A tryptophan in a loop is the most distinctive residue of the binding site on this target, a GFA family protein from Pseudomonadota. The binder is an 89-residue minibinder. All structures and outcomes described here are computed predictions, and none has been tested by experiment.

Target sequence: MEGHCLCGAVRFSAPDAKDIGVCHCGFCRRWGGGPLLATHCGTSVSFTGAERITVYASSGWAERAFCNQCGTHLYYRLLATGEYFIPAGTSIRTTW

Starting binder sequence: GKVRVIPVVAPNGEEYYVHLKYEEKYEKPVEELLSDKSSKNFLKSSLFGFIHEHEDGDTVDILFKDKIIRLIKEKGKNPNEIIVDVKVQ

The predicted pose of the binder on its target:
């Protein structure tokens, strides 16, 4: 699957994934203004426009990243495994 | 009820034990989730959040087949013991 931030400066590609999760925790709600609806994309995620990515170490175990031009949230990443959770709305899909 | 115990090793090497607790009527969908490689991996990766970021009552939903598998963090009795209540919609 492929996707991009709102302004298009950051793009990503990942293997197709069908699993969708919704995290209702305080970190996710504070970060995005509501529950995080995300796909688990594993470790094989690539980005273009990486100079526009700002990474915030949200805990000792995870980081959260966003486009520093438009603010679009790009991923949550587990440091222990390198696994990415990508907000579902950034992907180019017609259905879920 | 039923209980499944999943060991998780933190980056610092510390071991945690996540207890998935659910009513017997949910056993089939829970076993199906755990038998599917992709959904099992999603679940296991989510357990890191329950260990170090989530507060009691925090919830993760996994959309699996035509069901919603809801994981709710509950208070554990020991620091390395995490209790997760599982409900199926």
């Amino acid at each position: 699957m492929e996707g991009h931030c709102l302004c298009g400066a950051v793009r990503f590609s990942a293997p197709d994934a069908k699993d969708i999760g919704v995290c209702h925790c305080g970190f996710c709600r504070r970060w995005g203004g509501g529950p995080l609806l995300a796909t688990h994309c594993g470790t094989s995620v690539s980005f273009t426009g990486a100079e526009r990515i700002t990474v915030y170490a949200s805990s000792g175990w995870a980081e959260r990243a966003f486009c520093n031009q438009c603010g679009t949230h790009l991923y949550y990443r587990l440091l222990a495994t390198g696994e990415y959770f990508i907000p579902a709305g950034t992907s180019i899909r017609t259905t879920w | 009820g039923k209980v499944r115990v999943i060991p998780v090793v933190a980056p610092n090497g510390e071991e945690y034990y996540v207890h998935l607790k659910y009513e017997e009527k949910y056993e089939k969908p829970v076993e199906e989730l755990l038998s599917d490689k992709s959904s099992k991996n999603f679940l296991k990766s989510s357990l890191f959040g329950f260990i170090h970021e989530h507060e009691d009552g925090d919830t993760v939903d996994i959309l699996f087949k035509d069901k919603i598998i809801r994981l709710i963090k509950e208070k554990g009795k020991n620091p390395n013991e995490i209790i997760v209540d599982v409900k199926v919609q």

In the starting model, binder helix 2 sets Phe48, Ile51 and His52 against that tryptophan, Trp61, while its Phe42 and Glu53 reach other parts of the site. Binder strand 3 forms backbone hydrogen bonds with target Ile20, Val22 and His24. Each candidate is built from and compared with the reference, the best design so far.

## Candidate 1: F42L and E53M

Binder Phe42 rests against target Asp19, Ile20, Gly21, His40 and Phe85. Binder Glu53 touches target Phe27, hydrogen-bonds to Ser59 and Tyr76, and forms a salt bridge with Arg64. The binder carrying F42L and E53M is predicted to fall far short of the reference. No reliable complex emerges. Losing an aromatic ring or a carboxylate could each be responsible.

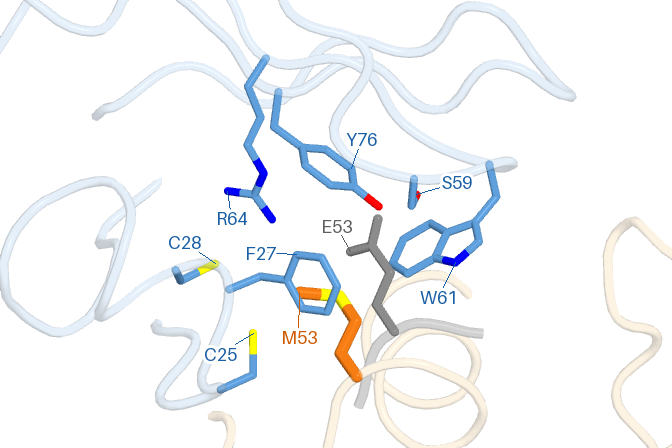
E53M, with the old side chain in gray, the new one in orange, and target residues including Ser59, Arg64 and Tyr76 in blue. Dashes in these pictures mark polar contacts in a single prediction; the text follows the consensus of the predictions, so the two can differ.

## Candidate 2: S39D and D61Y

Binder Ser39 has a backbone hydrogen bond with target Asp19, while binder Asp61 pairs with the target backbone at Val22 and hydrogen-bonds to His24. If the binder takes on S39D and D61Y, its predicted engagement is severely impaired. Its placement becomes uncertain, perhaps because the new aspartate repels Asp19 or tyrosine fits poorly beside His24.

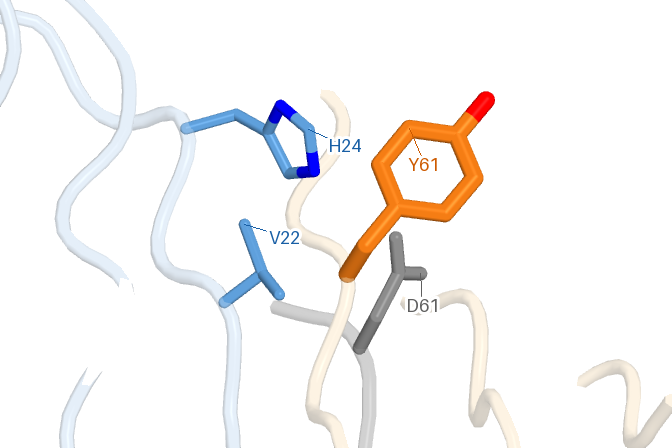
D61Y laid onto the earlier design's pose, beside target Val22 and His24.

## Candidate 3: S46V and T59K

Binder Ser46 grazes target Phe85, and binder Thr59 lies against target His24 with their backbones hydrogen-bonded. Together, S46V and T59K favor binding in the model, and both enter the reference. Val46 makes no lasting target contact, and Lys59 keeps the threonine's interactions. Target Trp61 gains contact with binder Glu53 and loses it with Ala10, while binder Ser39 and Phe48 lose their links to target Asp19 and Thr81, respectively. These shifts do not clearly explain the gain.

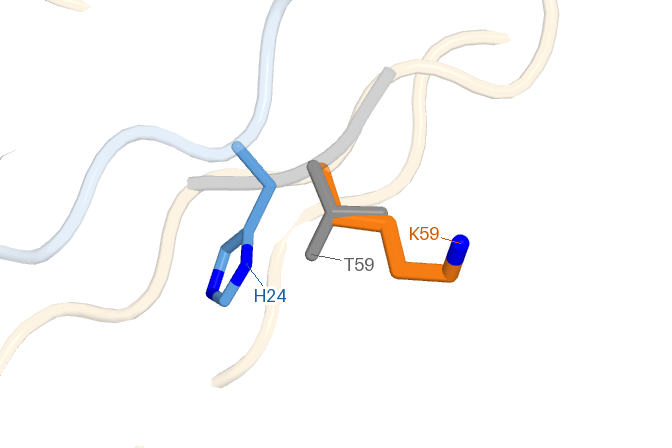
T59K beside target His24.

## Candidate 4: E53W and D61N

Binder Glu53 now hydrogen-bonds to target Ser59 and Tyr76 and touches Trp61, while binder Asp61 bonds to target Val22 and His24. The E53W and D61N replacements greatly compromise predicted affinity. The model finds no dependable binding mode. Tryptophan may be too bulky for this polar spot, and asparagine removes a charge next to His24.

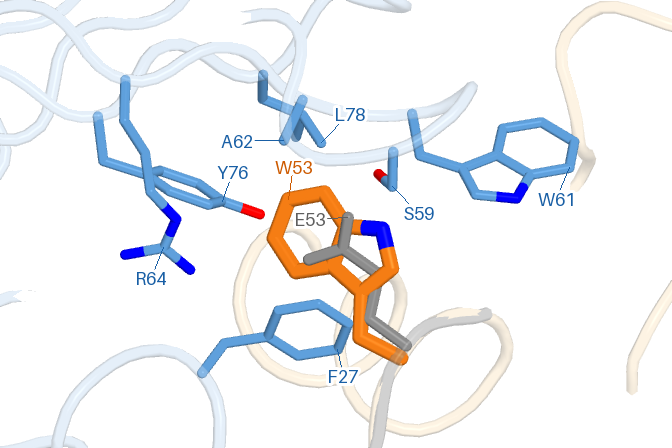
E53W laid onto the earlier design's pose, near target Ser59, Trp61, Arg64 and Tyr76.

## Candidate 5: K59Q and R70E

The binder is changed by K59Q and R70E. Its Lys59 pairs with target His24, which Arg70 of binder strand 4 only brushes. What follows for predicted binding is a large impairment, with no well-defined complex. The direct contacts explain little, since glutamine could keep the backbone bond, but the shift toward negative charge near binder Asp58 and Asp61 may be unfavorable.

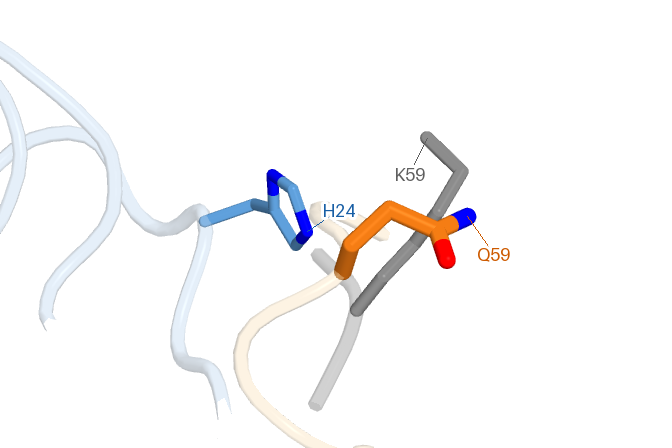
K59Q beside target His24.

## Candidate 6: E53F

E53F alone replaces the binder glutamate that contacts target Ser59, Tyr76 and Trp61. It is expected to lower affinity sharply, and the binder cannot be placed reliably. This candidate isolates position 53. Although aromatic target residues lie nearby, a phenyl ring apparently cannot make up for the carboxylate's hydrogen bonds.

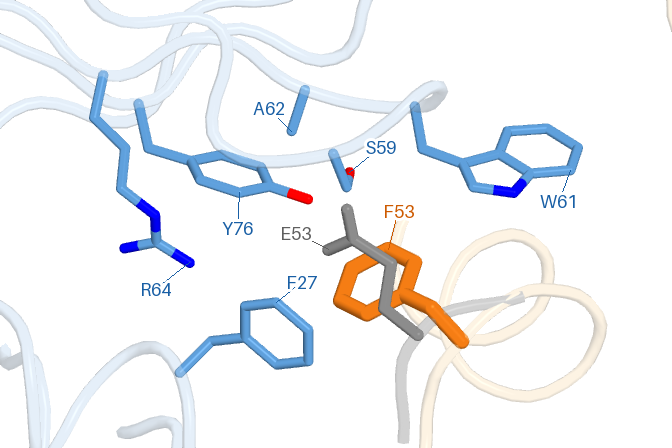
E53F among target Phe27, Ser59, Trp61, Arg64 and Tyr76.

## Candidate 7: D61L

Binder Asp61 joins the target backbone at Val22 and hydrogen-bonds to His24. Carrying D61L alone, the binder greatly underperforms the reference in modelled binding. No trustworthy arrangement results. Leucine can still form backbone bonds, so the likely cause is the loss of a short, polar side chain next to His24.

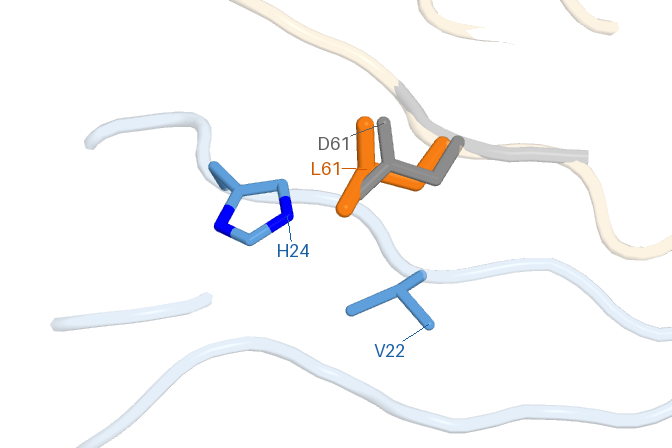
D61L laid onto the earlier design's pose, beside target Val22 and His24.

## Candidate 8: S45A and H52G

In binder helix 2, Ser45 hydrogen-bonds to target Glu83 and His52 leans on target Trp61. With S45A and H52G, engagement is predicted to be impaired. Ala45 settles against target His40 and Phe85 without the hydrogen bond, and Gly52 hardly reaches Trp61. Binder Ala10 and Ile51 pick up contact with that ring, while Glu53 leaves it and forms a salt bridge with target Arg64. These gains apparently fail to offset the losses, and glycine may also loosen the helix.

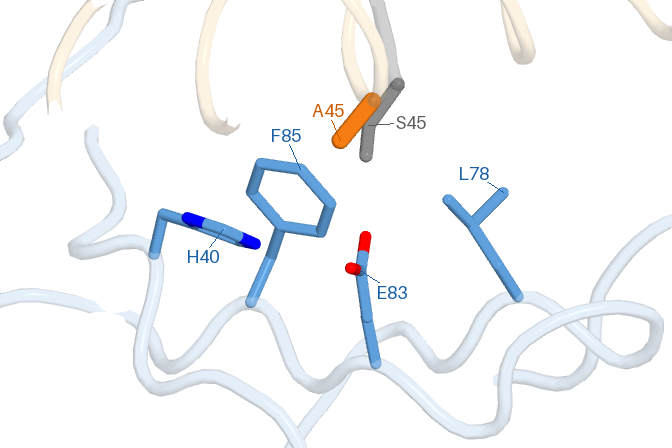
S45A near target His40, Leu78, Glu83 and Phe85.

## Candidate 9: F42S and L63Q

Binder Phe42 covers the target patch around His40 and Phe85, and binder Leu63 both touches target Ile20 and bonds to its backbone. F42S and L63Q strongly disfavor computed binding, leaving the complex unresolved. Both put polar groups in place of hydrophobic ones, which probably reduces burial at this end of the site.

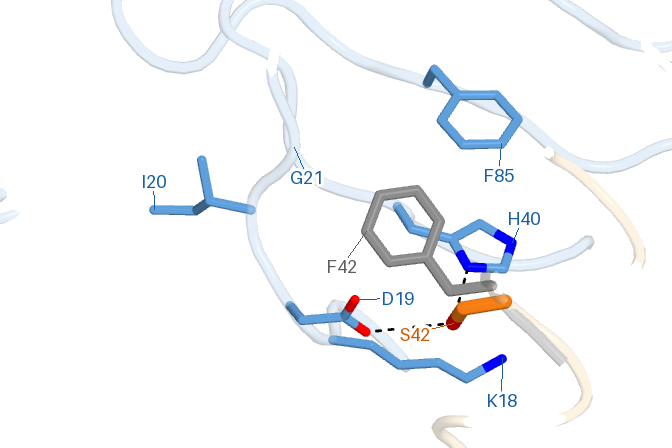
F42S near target Asp19, Ile20, Gly21, His40 and Phe85.

## Candidate 10: F48V and I62Q

Binder Phe48 sits against target Trp61, Leu78 and Ala80, whereas binder Ile62 only skims target Ile20 and Gly21. The F48V and I62Q replacements badly compromise predicted affinity. No convincing complex forms in the model. Valine may be too short to span the hydrophobic patch, or glutamine may disturb the packing of strand 3.

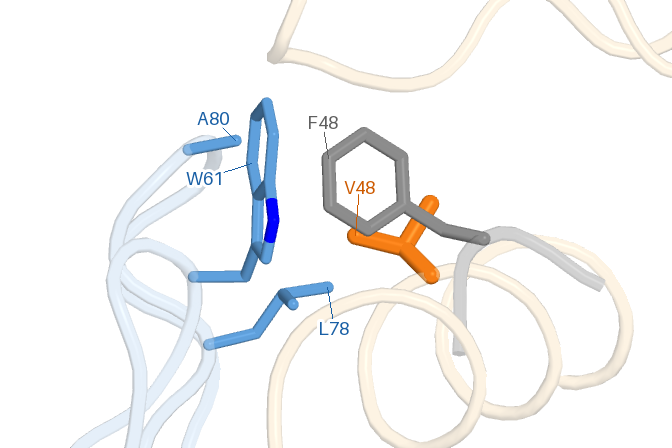
F48V laid onto the earlier design's pose, near target Trp61, Leu78 and Ala80.

## Candidate 11: L43I

The binder is changed by L43I, at a helix 2 position that makes no consistent target contact. Predicted binding is enhanced, and L43I joins the reference. Ile43 also stays off the target, but binder Ser38 and Ser39 gain hydrogen bonds to target Lys18, and binder Asp61 now rests against target Val22. Ser38 gives up target Asp19, and binder Phe42 loses target Ile20 and Gly21. The benefit appears indirect, perhaps through a small change in how the helix sits.

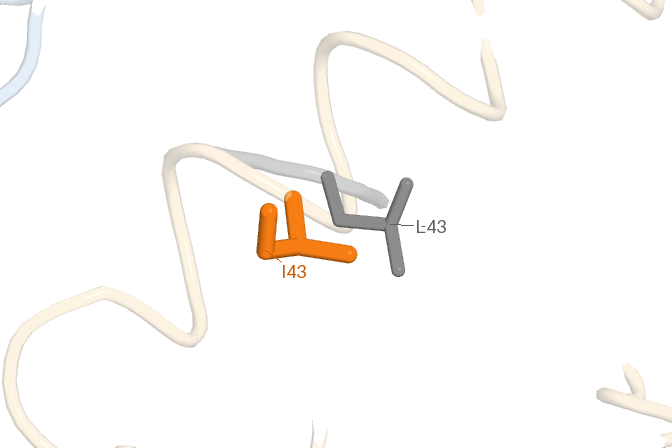
L43I, with no target residue close enough to be drawn.

## Candidate 12: E53I and D61N

In this reference, binder Glu53 bonds to target Ser59 and touches Trp61, while binder Asp61 engages target Val22 and His24. E53I with D61N is expected to lower affinity greatly. The binder has no settled position, which is consistent with a need for one or both carboxylates. The effect of asparagine alone cannot be separated out.

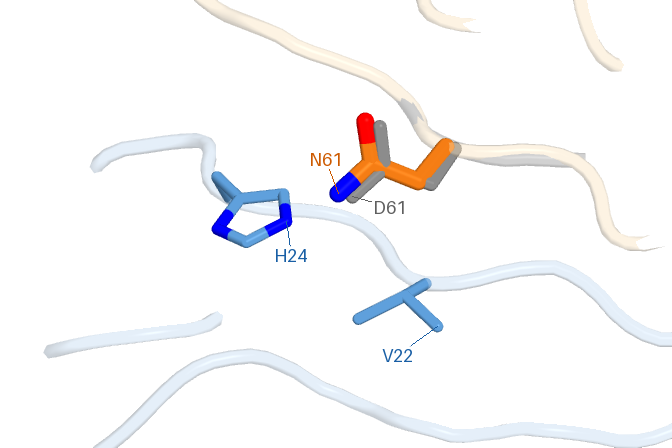
D61N laid onto the earlier design's pose, beside target Val22 and His24.

## Candidate 13: F42Q and L63E

Binder Phe42 contacts target Asp19, His40 and Phe85, and binder Leu63 lies along target Ile20. The binder carrying F42Q and L63E is predicted to bind far less well than the reference. Its contacts cannot be assigned reliably. Lost hydrophobic packing is again a plausible cause, and the new glutamate may also be repelled by Asp19.

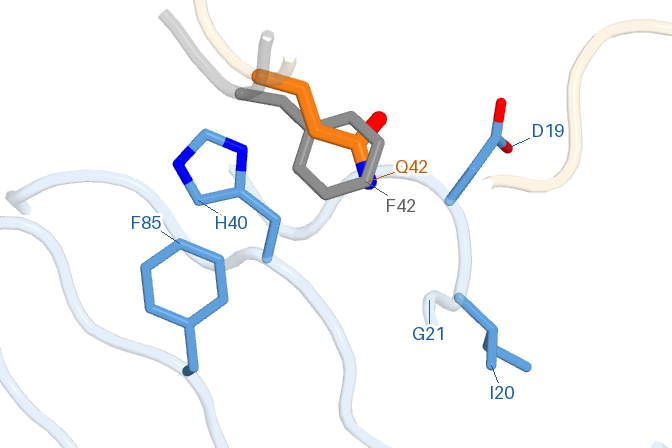
F42Q near target Asp19, Ile20, Gly21, His40 and Phe85.

## Candidate 14: E53H and I62E

Binder Glu53 meets target Ser59 and Trp61, and binder Ile62 makes glancing contact with target Ile20. If the binder takes on E53H and I62E, its modelled engagement is severely impaired. No clear binding mode remains. Histidine can hydrogen-bond but lacks glutamate's shape and negative charge, and a charge at position 62 could separately unsettle the binder's fold.

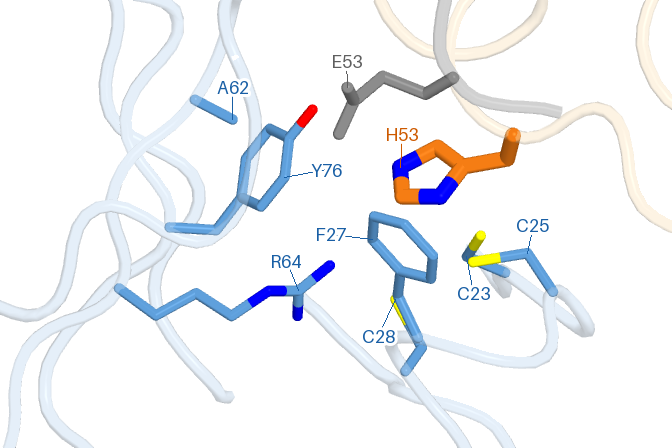
E53H near target Cys25, Phe27, Arg64 and Tyr76.

## Candidate 15: D36S and K59Y

Binder Asp36, in a loop, lightly touches target Lys18, and binder Lys59 pairs with target His24. D36S and K59Y have a roughly neutral influence on predicted binding and are not carried forward. Ser36 has no stable target contact, while Tyr59 keeps the lysine's interactions and adds a hydrogen bond to His24. Binder Glu53 reaches target Phe27, and binder Asp58 forms a salt bridge with target Arg29. However, binder Ser38 and Ser39 release Lys18, and binder Phe48 loses target Ala80, so gains and losses may cancel.

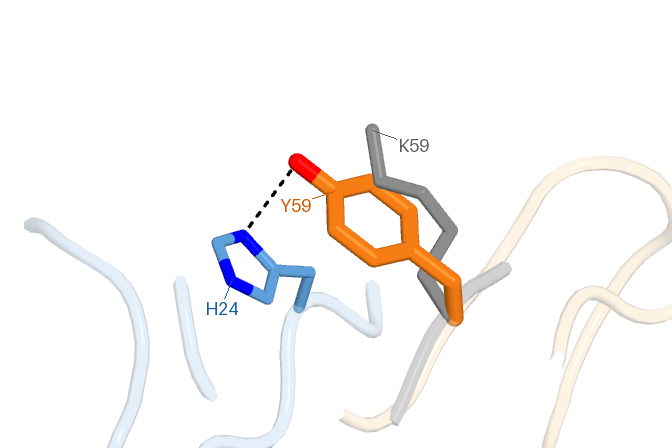
K59Y beside target His24.

## Candidate 16: F50M and L71F

Neither Phe50 in binder helix 2 nor Leu71 in strand 4 maintains contact with the target. The F50M and L71F replacements boost predicted affinity, and both are kept. The new residues also stay out of the interface, although binder Glu53 gains contact with target Phe27. Repacking within the binder may position the helix better, but neither replacement can be credited alone.

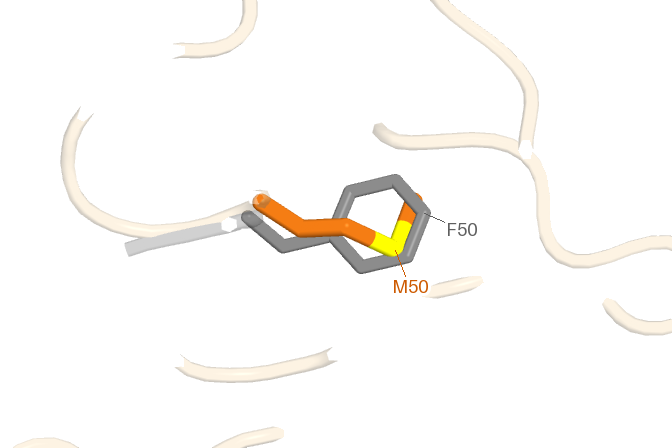
F50M, with no target residue close enough to be drawn.

## Candidate 17: F48Y and D58L

The binder is changed by F48Y and D58L. Its Phe48 lies against target Trp61, Leu78 and Ala80, and its Asp58 against target Cys25. A large impairment of predicted binding follows. Tyr48 retains Leu78 and Ala80 but loses Trp61, while Leu58 still touches Cys25. Binder Phe42 regains target Ile20, but binder His54 leaves Cys25 and binder Glu53 loses its hydrogen bonds to target Ser59 and Tyr76. Either the added hydroxyl or the leucine may displace this end of the helix.

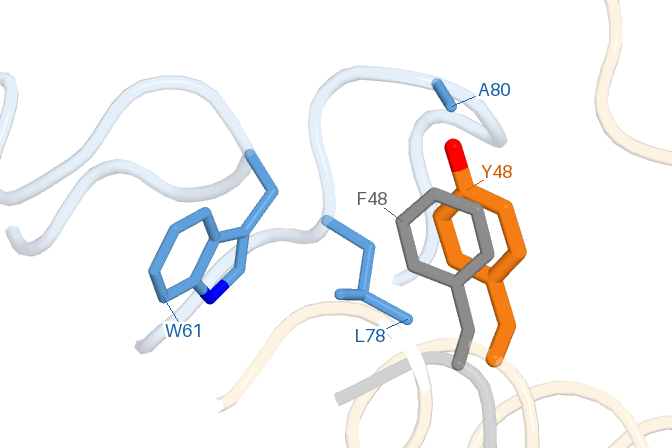
F48Y near target Trp61, Leu78 and Ala80.

## The final design and the target's preferences

The best design is candidate 16, which carries L43I, S46V, F50M, T59K and L71F. It is predicted to bind far better than the starting binder, and its interface is modelled with confidence.

Final binder sequence: GKVRVIPVVAPNGEEYYVHLKYEEKYEKPVEELLSDKSSKNFIKSVLFGMIHEHEDGDKVDILFKDKIIRFIKEKGKNPNEIIVDVKVQ

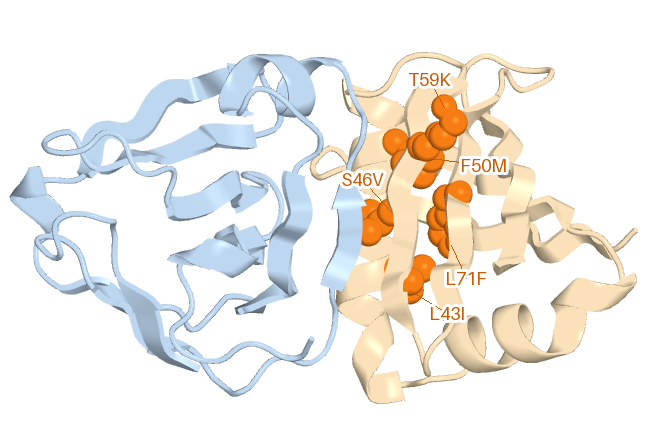
The whole final complex, with the target in pale blue, the binder in pale orange, and side chains that differ from the start as orange spheres.

The predictions favor keeping binder Glu53 against target Ser59 and Tyr76, and binder Asp61 beside target His24. Single replacements support both choices. They also favor binder Phe42 on target His40 and Phe85, binder Phe48 on target Trp61, Leu78 and Ala80, and hydrophobic residues at binder positions 62 and 63, although this evidence comes from paired replacements. The same caution applies to retaining binder Ser45 and His52.

Binder strand 3 should keep its backbone pairing with target Ile20, Val22 and His24, which threonine, lysine and tyrosine all support at position 59. The models disfavor hydrophobic replacements for the key carboxylates, smaller or more polar residues at the interface phenylalanines, and combinations that add negative charge near target Asp19 or His24. The predicted gains come from designs that leave these anchors in place and mostly adjust positions outside the interface.